# Reading a minibinder interface on a putative ferredoxin

The target is a putative ferredoxin from Bdellovibrio, or possibly one domain of it. Its site is a largely helical surface where nonpolar side chains lie among charged ones.

Target sequence: MRTNPLQDSDTAKGINFCFTTYRVCLETLNHVQEQGMRFAQTELASLLQLCADTCDLHARMEMVEADFASQAAELCFQICARTTLECEKFPEDPIVLKCADICRKCAEHCRGMAGMTVRVKSSQMSAARF

Starting minibinder, 85 residues: MNSSDFSEEFREKLLDYSFLAVQAFPGEEFNAEEWLEELAKRLGRPLSEKEKELIRKVVERLNNGEEIPTTREGMKAFLEKVIND

Here is the predicted structure of the unmutated complex.
């Protein structure tokens, strides 16, 4: 897929990171499922699927400058960070550990895209600001 | 406590783990026992009593605070503040 040549290089890199993460999460999901019961009691398969879906969505929204792109980036970094934590529980599996590294980099990128307003506020905690 | 009580390896592992945790679980309370277990595993050794005390303090501050760091450098500054309190 060609990037829009009119986008700046940081935006193109971010879109590329998200599509790379999407691909790696699906490849890692296939690996995890082929391992049978090894990962059955973990959140790994569900997080890999969720991470792939969210990275794909966010990347597509950035490509077309869609409304809500910053909210999608916020969701993407949270899910990538969660996926990283889960993958890192299995350092003996080099496929899963490589996925962790890629998810960590994607989370850092997505946080930058969301990050000037990313902090989630509890409505009850916002009352304490008064 | 002060920064000389903690190795560079411990400080880096704590920074990496804590920054990732606050990104992964925004708005949720952290479990100090989970952090103690995970950090011991990542270090490959038992935690010292000072290391355990710091981790519990960090978790308490994150659970009770209004200011959750949103950058790695912000998290580093937060951890240094907790160390020096």
């Amino acid at each position: 897929m060609r990037t829009n040549p009119l986008q700046d290089s940081d935006t193109a890199k971010g879109i590329n990171f998200c599509f790379t993460t999407y691909r790696v999460c699906l490849e890692t999901l296939n690996h995890v499922q082929e391992q049978g019961m090894r990962f059955a009691q973990t959140e790994l398969a569900s997080l890999l699927q969720l991470c792939a879906d969210t990275c794909d969505l966010h990347a597509r929204m950035e490509m077309v400058e869609a409304d809500f792109a910053s909210q999608a980036a916020e969701l993407c970094f949270q899910i990538c960070a969660r996926t990283t934590l889960e993958c890192e529980k299995f350092p003996e599996d080099p496929i899963v550990l490589k996925c962790a590294d890629i998810c960590r980099k994607c989370a850092e990128h997505c946080r930058g895209m969301a990050g000037m307003t990313v902090r989630v506020k509890s409505s009850q905690m916002s009352a304490a600001r008064f | 406590m002060n920064s000389s009580d903690f190795s560079e390896e411990f400080r880096e592992k704590l920074l990496d783990y804590s920054f990732l945790a606050v990104q992964a679980f925004p708005g949720e309370e952290f479990n100090a026992e989970e952090w103690l277990e995970e950090l011991a595993k990542r270090l490959g050794r038992p935690l010292s009593e000072k290391e355990k005390e710091l981790i519990r303090k960090v978790v308490e501050r994150l659970n009770n605070g209004e200011e959750i760091p949103t950058t790695r450098e912000g998290m580093k500054a937060f951890l240094e503040k907790v160390i020096n309190d």

Initially, binder Y17, L20, Q23 and A24 on helix 1, with F25 just beyond, cover target F77, A81, R82, T84 and L85. Binder R42 forms a salt bridge with target E88.

All structures and binding changes here are computed, and none has been checked by measurement. Each round makes replacements in the parent sequence, the best design so far. Residues belong to the binder unless marked as the target's.

## Helix 1 and the loops

Q: Could L20Q+F25W+T71Y cost the binder some of its grip?

A: Yes, the predicted grip loosens, so the parent stays. L20 originally rests against target A81, T84 and L85, and F25 against target R82 and L85, while T71 grazes target R111. The variant cannot be placed reliably. Polar glutamine may suit that patch poorly, but its effect is not isolated.

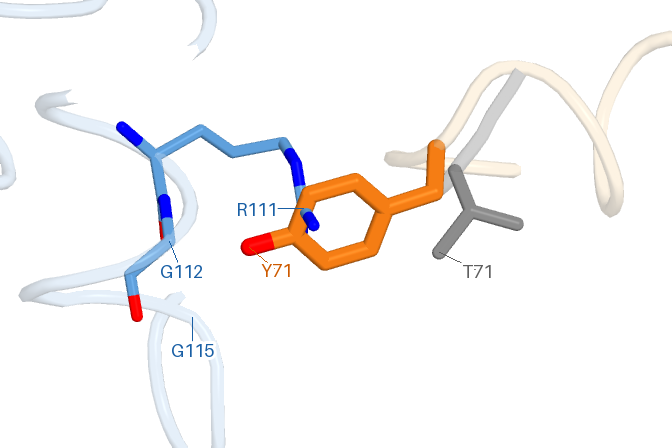
T71Y overlaid on the parent's pose near target R111, with the old side chain gray, the new one orange and target residues blue. Dashes in these pictures mark polar contacts in a single prediction; some don't hold up in repeat predictions, and the text doesn't count them.

Q: Does the D16T variant show enhanced affinity over the parent sequence?

A: Yes, predicted affinity is enhanced, and D16T is carried forward. Either side chain only brushes target R104, so local contacts explain little. Elsewhere, L62 and E66 gain backbone hydrogen bonds to target K121, I68 gains one to target R119, and R42 no longer sits near the like-charged target R104.

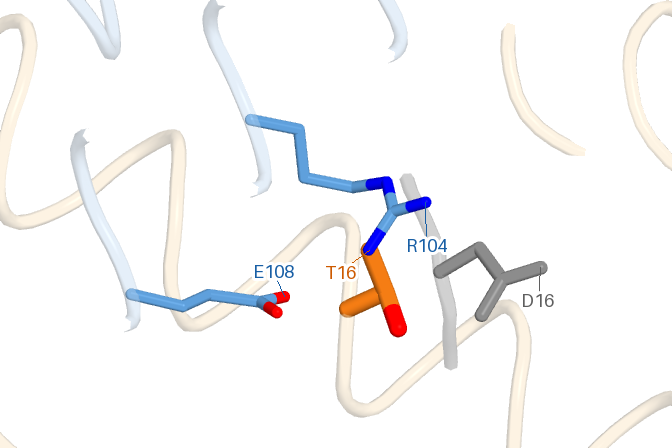
D16T beside target R104 and E108.

Q: How would V22E+I68W change the binder's engagement with the target?

A: It greatly weakens modelled engagement and is dropped. In the parent, V22 grazes target R119, while I68 bonds to that residue's backbone and leans on target K121. Tryptophan might crowd this loop contact, though no dependable pose emerges to show it.

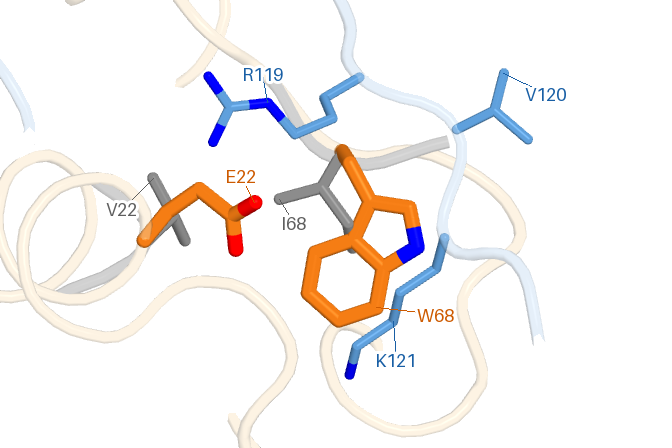
I68W and V22E overlaid on the parent's pose near target R119, V120 and K121.

Q: T16Y+F19R would impair recognition of the target. True?

A: True, predicted recognition is badly impaired, and the parent stands. These helix 1 positions lie by target R104 and E108, respectively. Arginine could in principle pair with the glutamate, but the variant's placement is too uncertain to interpret.

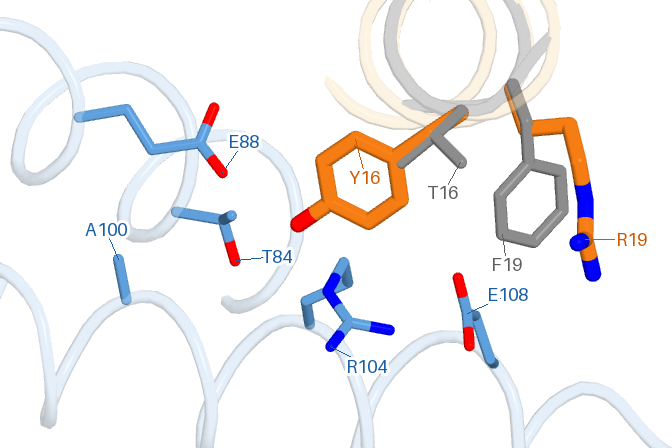
F19R and T16Y overlaid on the parent's pose near target E88, R104 and E108.

Q: Is the T70D variant a stronger binder?

A: No, it is predicted to be weaker and is set aside. Loop residue T70 hydrogen-bonds to the backbone of target T117. Aspartate still touches that residue but makes a backbone hydrogen bond to target R111 instead. The binder shifts and loses its bonds to target K121, a plausible cause.

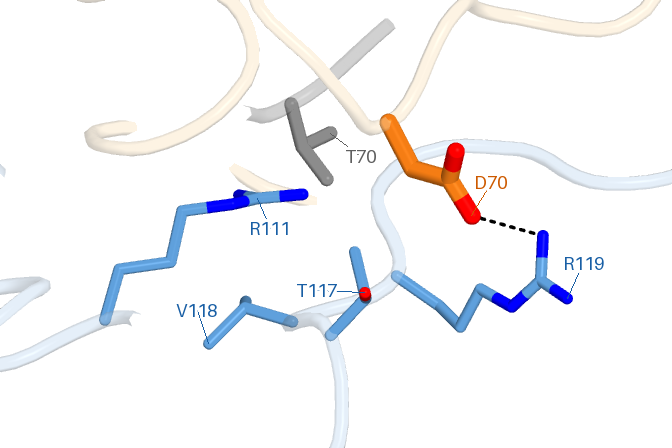
T70D among target R111, T117, V118 and R119.

Q: Could L20I+L62E loosen the binder's hold?

A: Yes, the predicted hold loosens sharply, and neither replacement is kept. Branched isoleucine may fit differently against target A81, T84 and L85, while glutamate adds charge where helix 3 bonds to target K121. Without a trustworthy pose, the cause remains open.

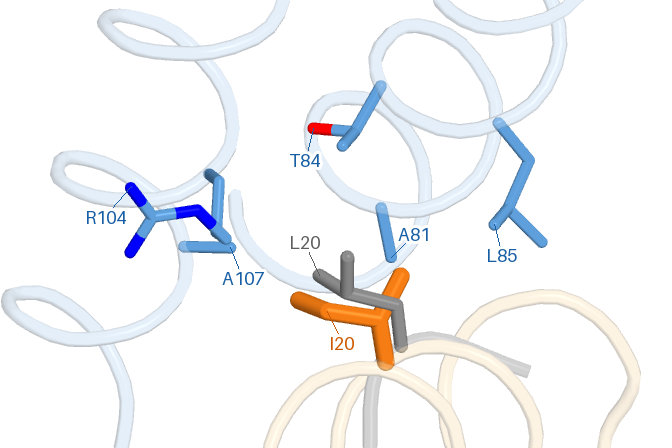
L20I near target A81, T84, L85 and R104.

Q: Does L20F enhance affinity over the parent sequence?

A: No, computed affinity is diminished, so leucine stays. The ring keeps leucine's partners and also reaches target A107 and E108. However, the binder shifts and loses backbone bonds to target R119 and K121, which may outweigh the added packing.

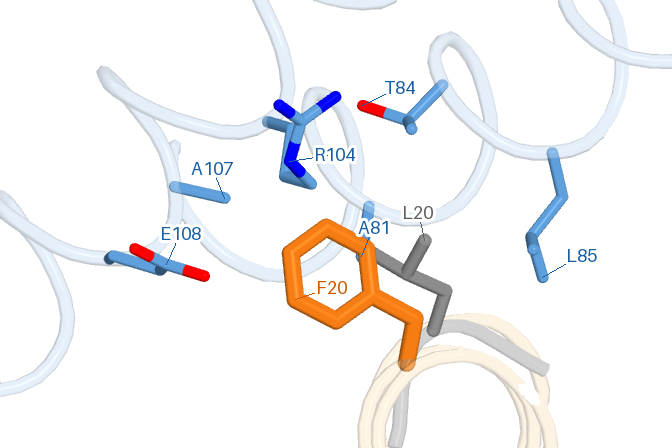
L20F among target A81, L85, A107 and E108.

Q: How would F19Y+Q23F+P69E change engagement?

A: It strengthens predicted engagement, and all three join the parent sequence. Position 19 moves from target E108 to target F77, and position 23 turns from target A81 to the same ring. E69 gives up proline's faint contacts, while the backbone of A24 gains a hydrogen bond to target R82. Aromatic clustering is a plausible benefit, though no single replacement can take the credit.

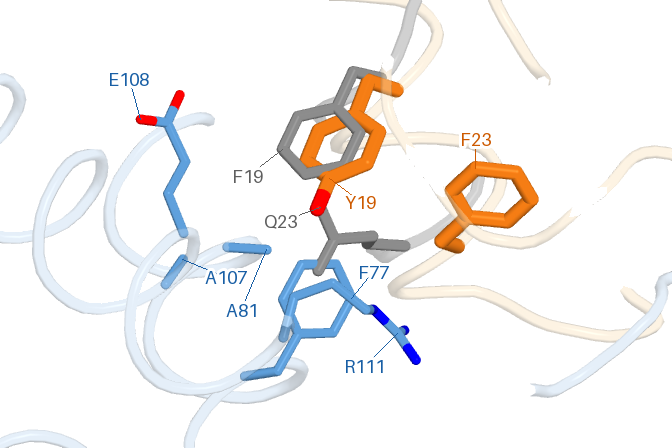
Q23F and F19Y near target F77, A81 and E108.

## Helix 2 and the neighbouring helix 1 face

Q: T16Q+P26Q+E38W would impair recognition. True?

A: Not true; predicted recognition stays about steady, and the parent is retained. Where E38 only skims target K89, W38 on helix 2 lies against target L85 and E88. Q16 gains a backbone hydrogen bond to target R104, and position 26 stays peripheral. R42 loses its salt bridge to target E88, so gains and losses may cancel.

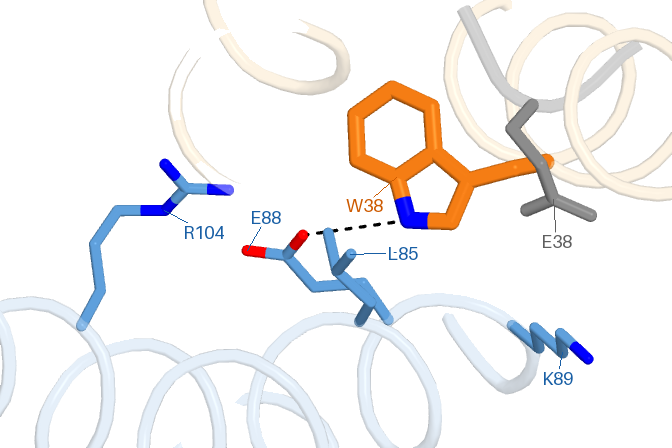
E38W near target L85, E88 and K89.

Q: Is the E38D+R42K+I68A variant a stronger binder?

A: No, it is predicted to be far weaker and is discarded. E38 and I68 make only glancing contact, whereas R42 pairs with target E88 and bonds to the backbone of target L85. Lysine keeps the charge but may miss arginine's bonding geometry, though no reliable pose supports this.

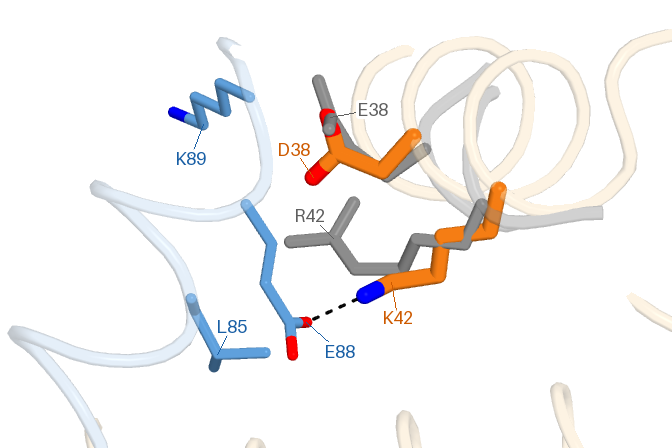
R42K and E38D near target L85, E88 and K89.

Q: Could A24F+K41E+L62I cost the binder some grip?

A: Yes, the modelled grip loosens greatly, so the parent holds. In it, the backbone of A24 bonds to target R82, K41 meets target K89 and P91, and L62 has no lasting contact. Bulk at 24 or reversed charge at 41 could be responsible, but the variant's position is unresolved.

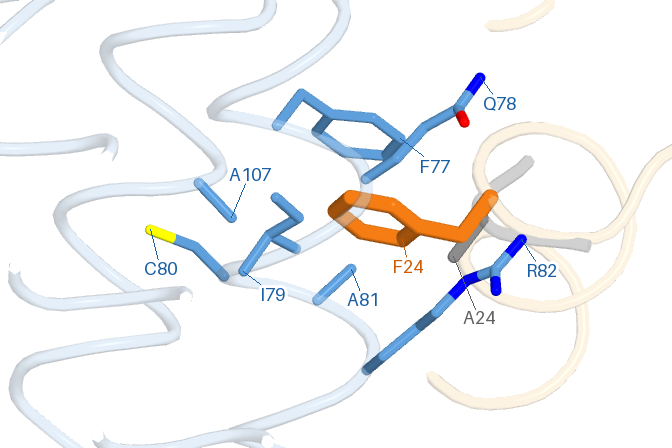
A24F overlaid on the parent's pose near target F77, Q78, A81 and R82.

## The helix 1 face and the loop after helix 3

Q: Does the L20T+E28M variant show enhanced affinity?

A: No, predicted affinity is greatly diminished, and the pair is dropped. T20 keeps leucine's neighbours and adds a hydrogen bond to target R104, yet Y19 leaves target F77. Position 28 has no stable contact either way, which suggests that the smaller, more polar residue at 20 is the problem.

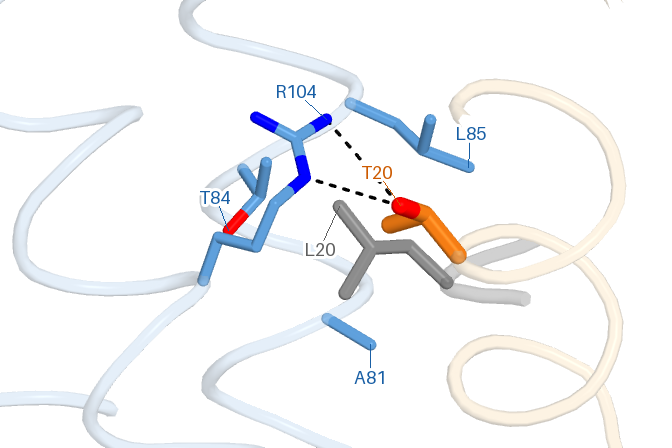
L20T beside target A81, T84, L85 and R104.

Q: How would T16R+K41Q+T70P change engagement?

A: It severely weakens computed engagement, leaving the parent in place. In a shifted pose, R16 pairs with target E88 but approaches the positive target R104. Q41 loses lysine's contacts with target K89 and P91, and P70 exchanges target T117 for target R111 and S122. R72 also loses its salt bridge to target E108.

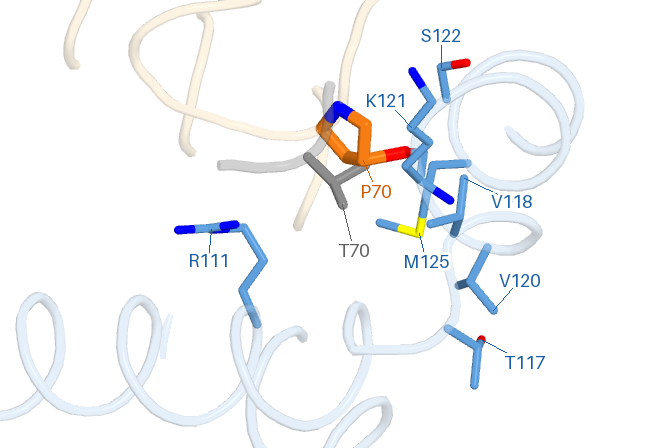
T70P near target R111, T117 and S122.

Q: L20F+T70D would impair recognition. True?

A: Not true; predicted recognition improves greatly, and both enter the parent sequence. F20 keeps target A81, T84 and L85 and extends to target F77, R104 and A107. D70 trades target T117 for a salt bridge with target R111, and K13 gains one with target E88.

Each replacement did worse alone on an earlier parent. They may need each other, or the intervening F19Y+Q23F+P69E, whose two rings also meet target F77. These rounds cannot distinguish the explanations.

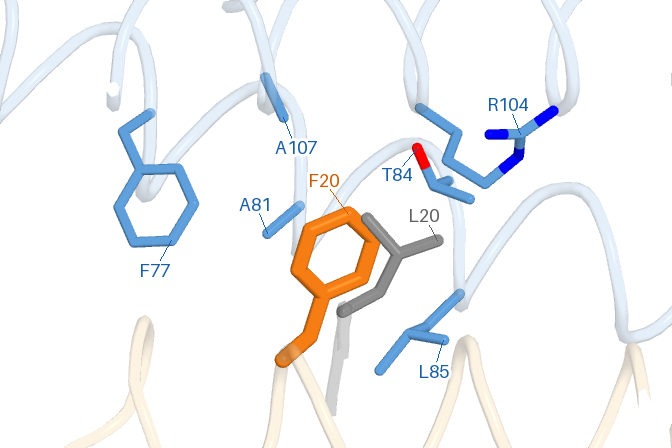
L20F among target F77, A81, T84, L85, R104 and A107.

## Around the rim

Q: Is the F23D+G44W variant a stronger binder?

A: No, it is expected to be much weaker and is not kept. D23 still touches target F77 and pairs with target R111, but lacks the ring and sits near the negative target E74. W44 reaches target P91 and E92, where glycine makes scant contact. The binder shifts, and Y17 and A24 lose contacts, suggesting that helix 1 is seated less well.

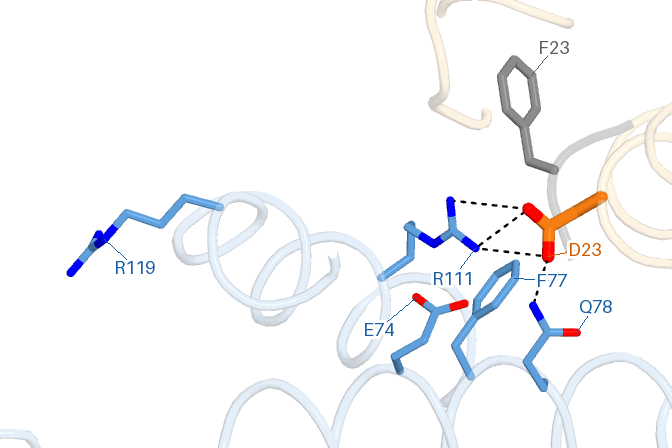
F23D near target E74, F77, Q78 and R111.

Q: Could N63L cost the binder some of its grip?

A: No, the predicted grip stays about as before, and so the parent remains. N63 on helix 3 has no steady partner, and leucine merely brushes target Q124. A new salt bridge between E28 and target R82 brings no evident advantage.

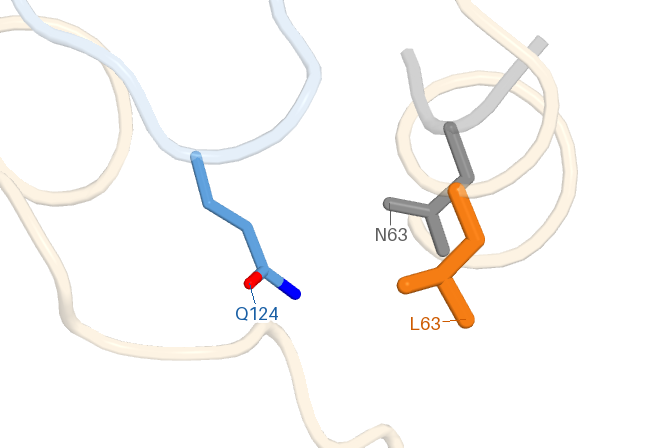
N63L beside target Q124.

Q: Does F25E enhance affinity over the parent sequence?

A: No, computed affinity is comparable, and F25 stays. Its ring lies against target A81, R82 and L85, whereas glutamate forms a salt bridge with that arginine. The charge pair may compensate for the lost packing.

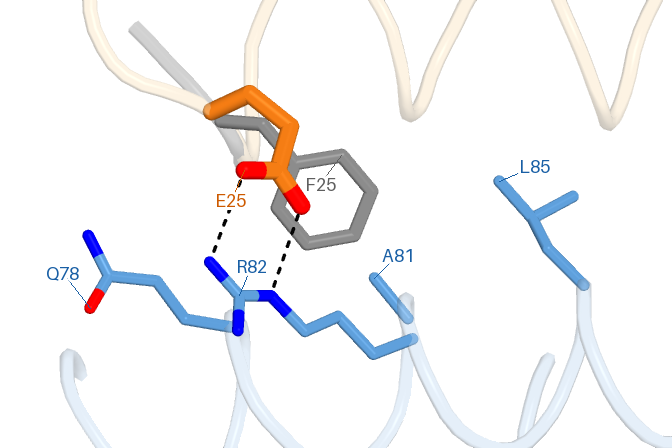
F25E near target Q78, A81, R82 and L85.

## The whole interface

The best design carries D16T+F19Y+L20F+Q23F+P69E+T70D. It is predicted to bind far better than the start, and its interface is modelled with confidence.

Final sequence: MNSSDFSEEFREKLLTYSYFAVFAFPGEEFNAEEWLEELAKRLGRPLSEKEKELIRKVVERLNNGEEIEDTREGMKAFLEKVIND

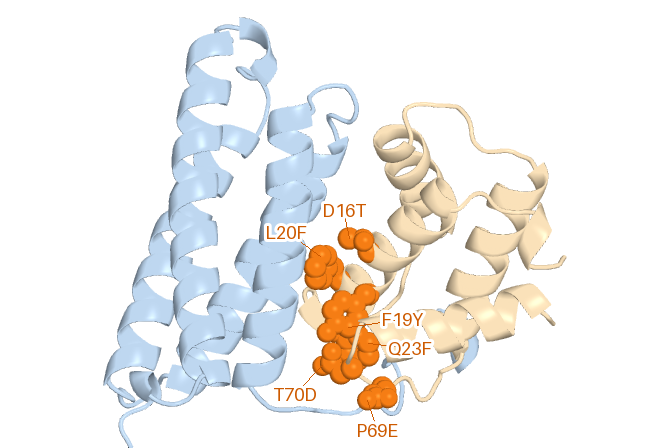
The final complex, with the target pale blue, the binder pale orange and side chains that differ from the start as orange spheres.

The predictions favor an aromatic face on helix 1. Y19, F20 and F23 gather at target F77, F20 spans the patch around target A81 and L85, and Y17 adds packing on that leucine. Around this core they favor complementary charges: K13 with target E88, D70 with target R111, and R72 with target E108. The long side chains of K41 and R42 cover the edge at target K89, while position 25 accepts either phenylalanine or glutamate.

The predictions disfavor variants with polar residues at 20, aspartate at 23, bulk at 24, or replacements of K41 and R42, although each of these comes with other changes. F20 and D70 are favored only as a pair in the later parent, so they are best kept together in that setting.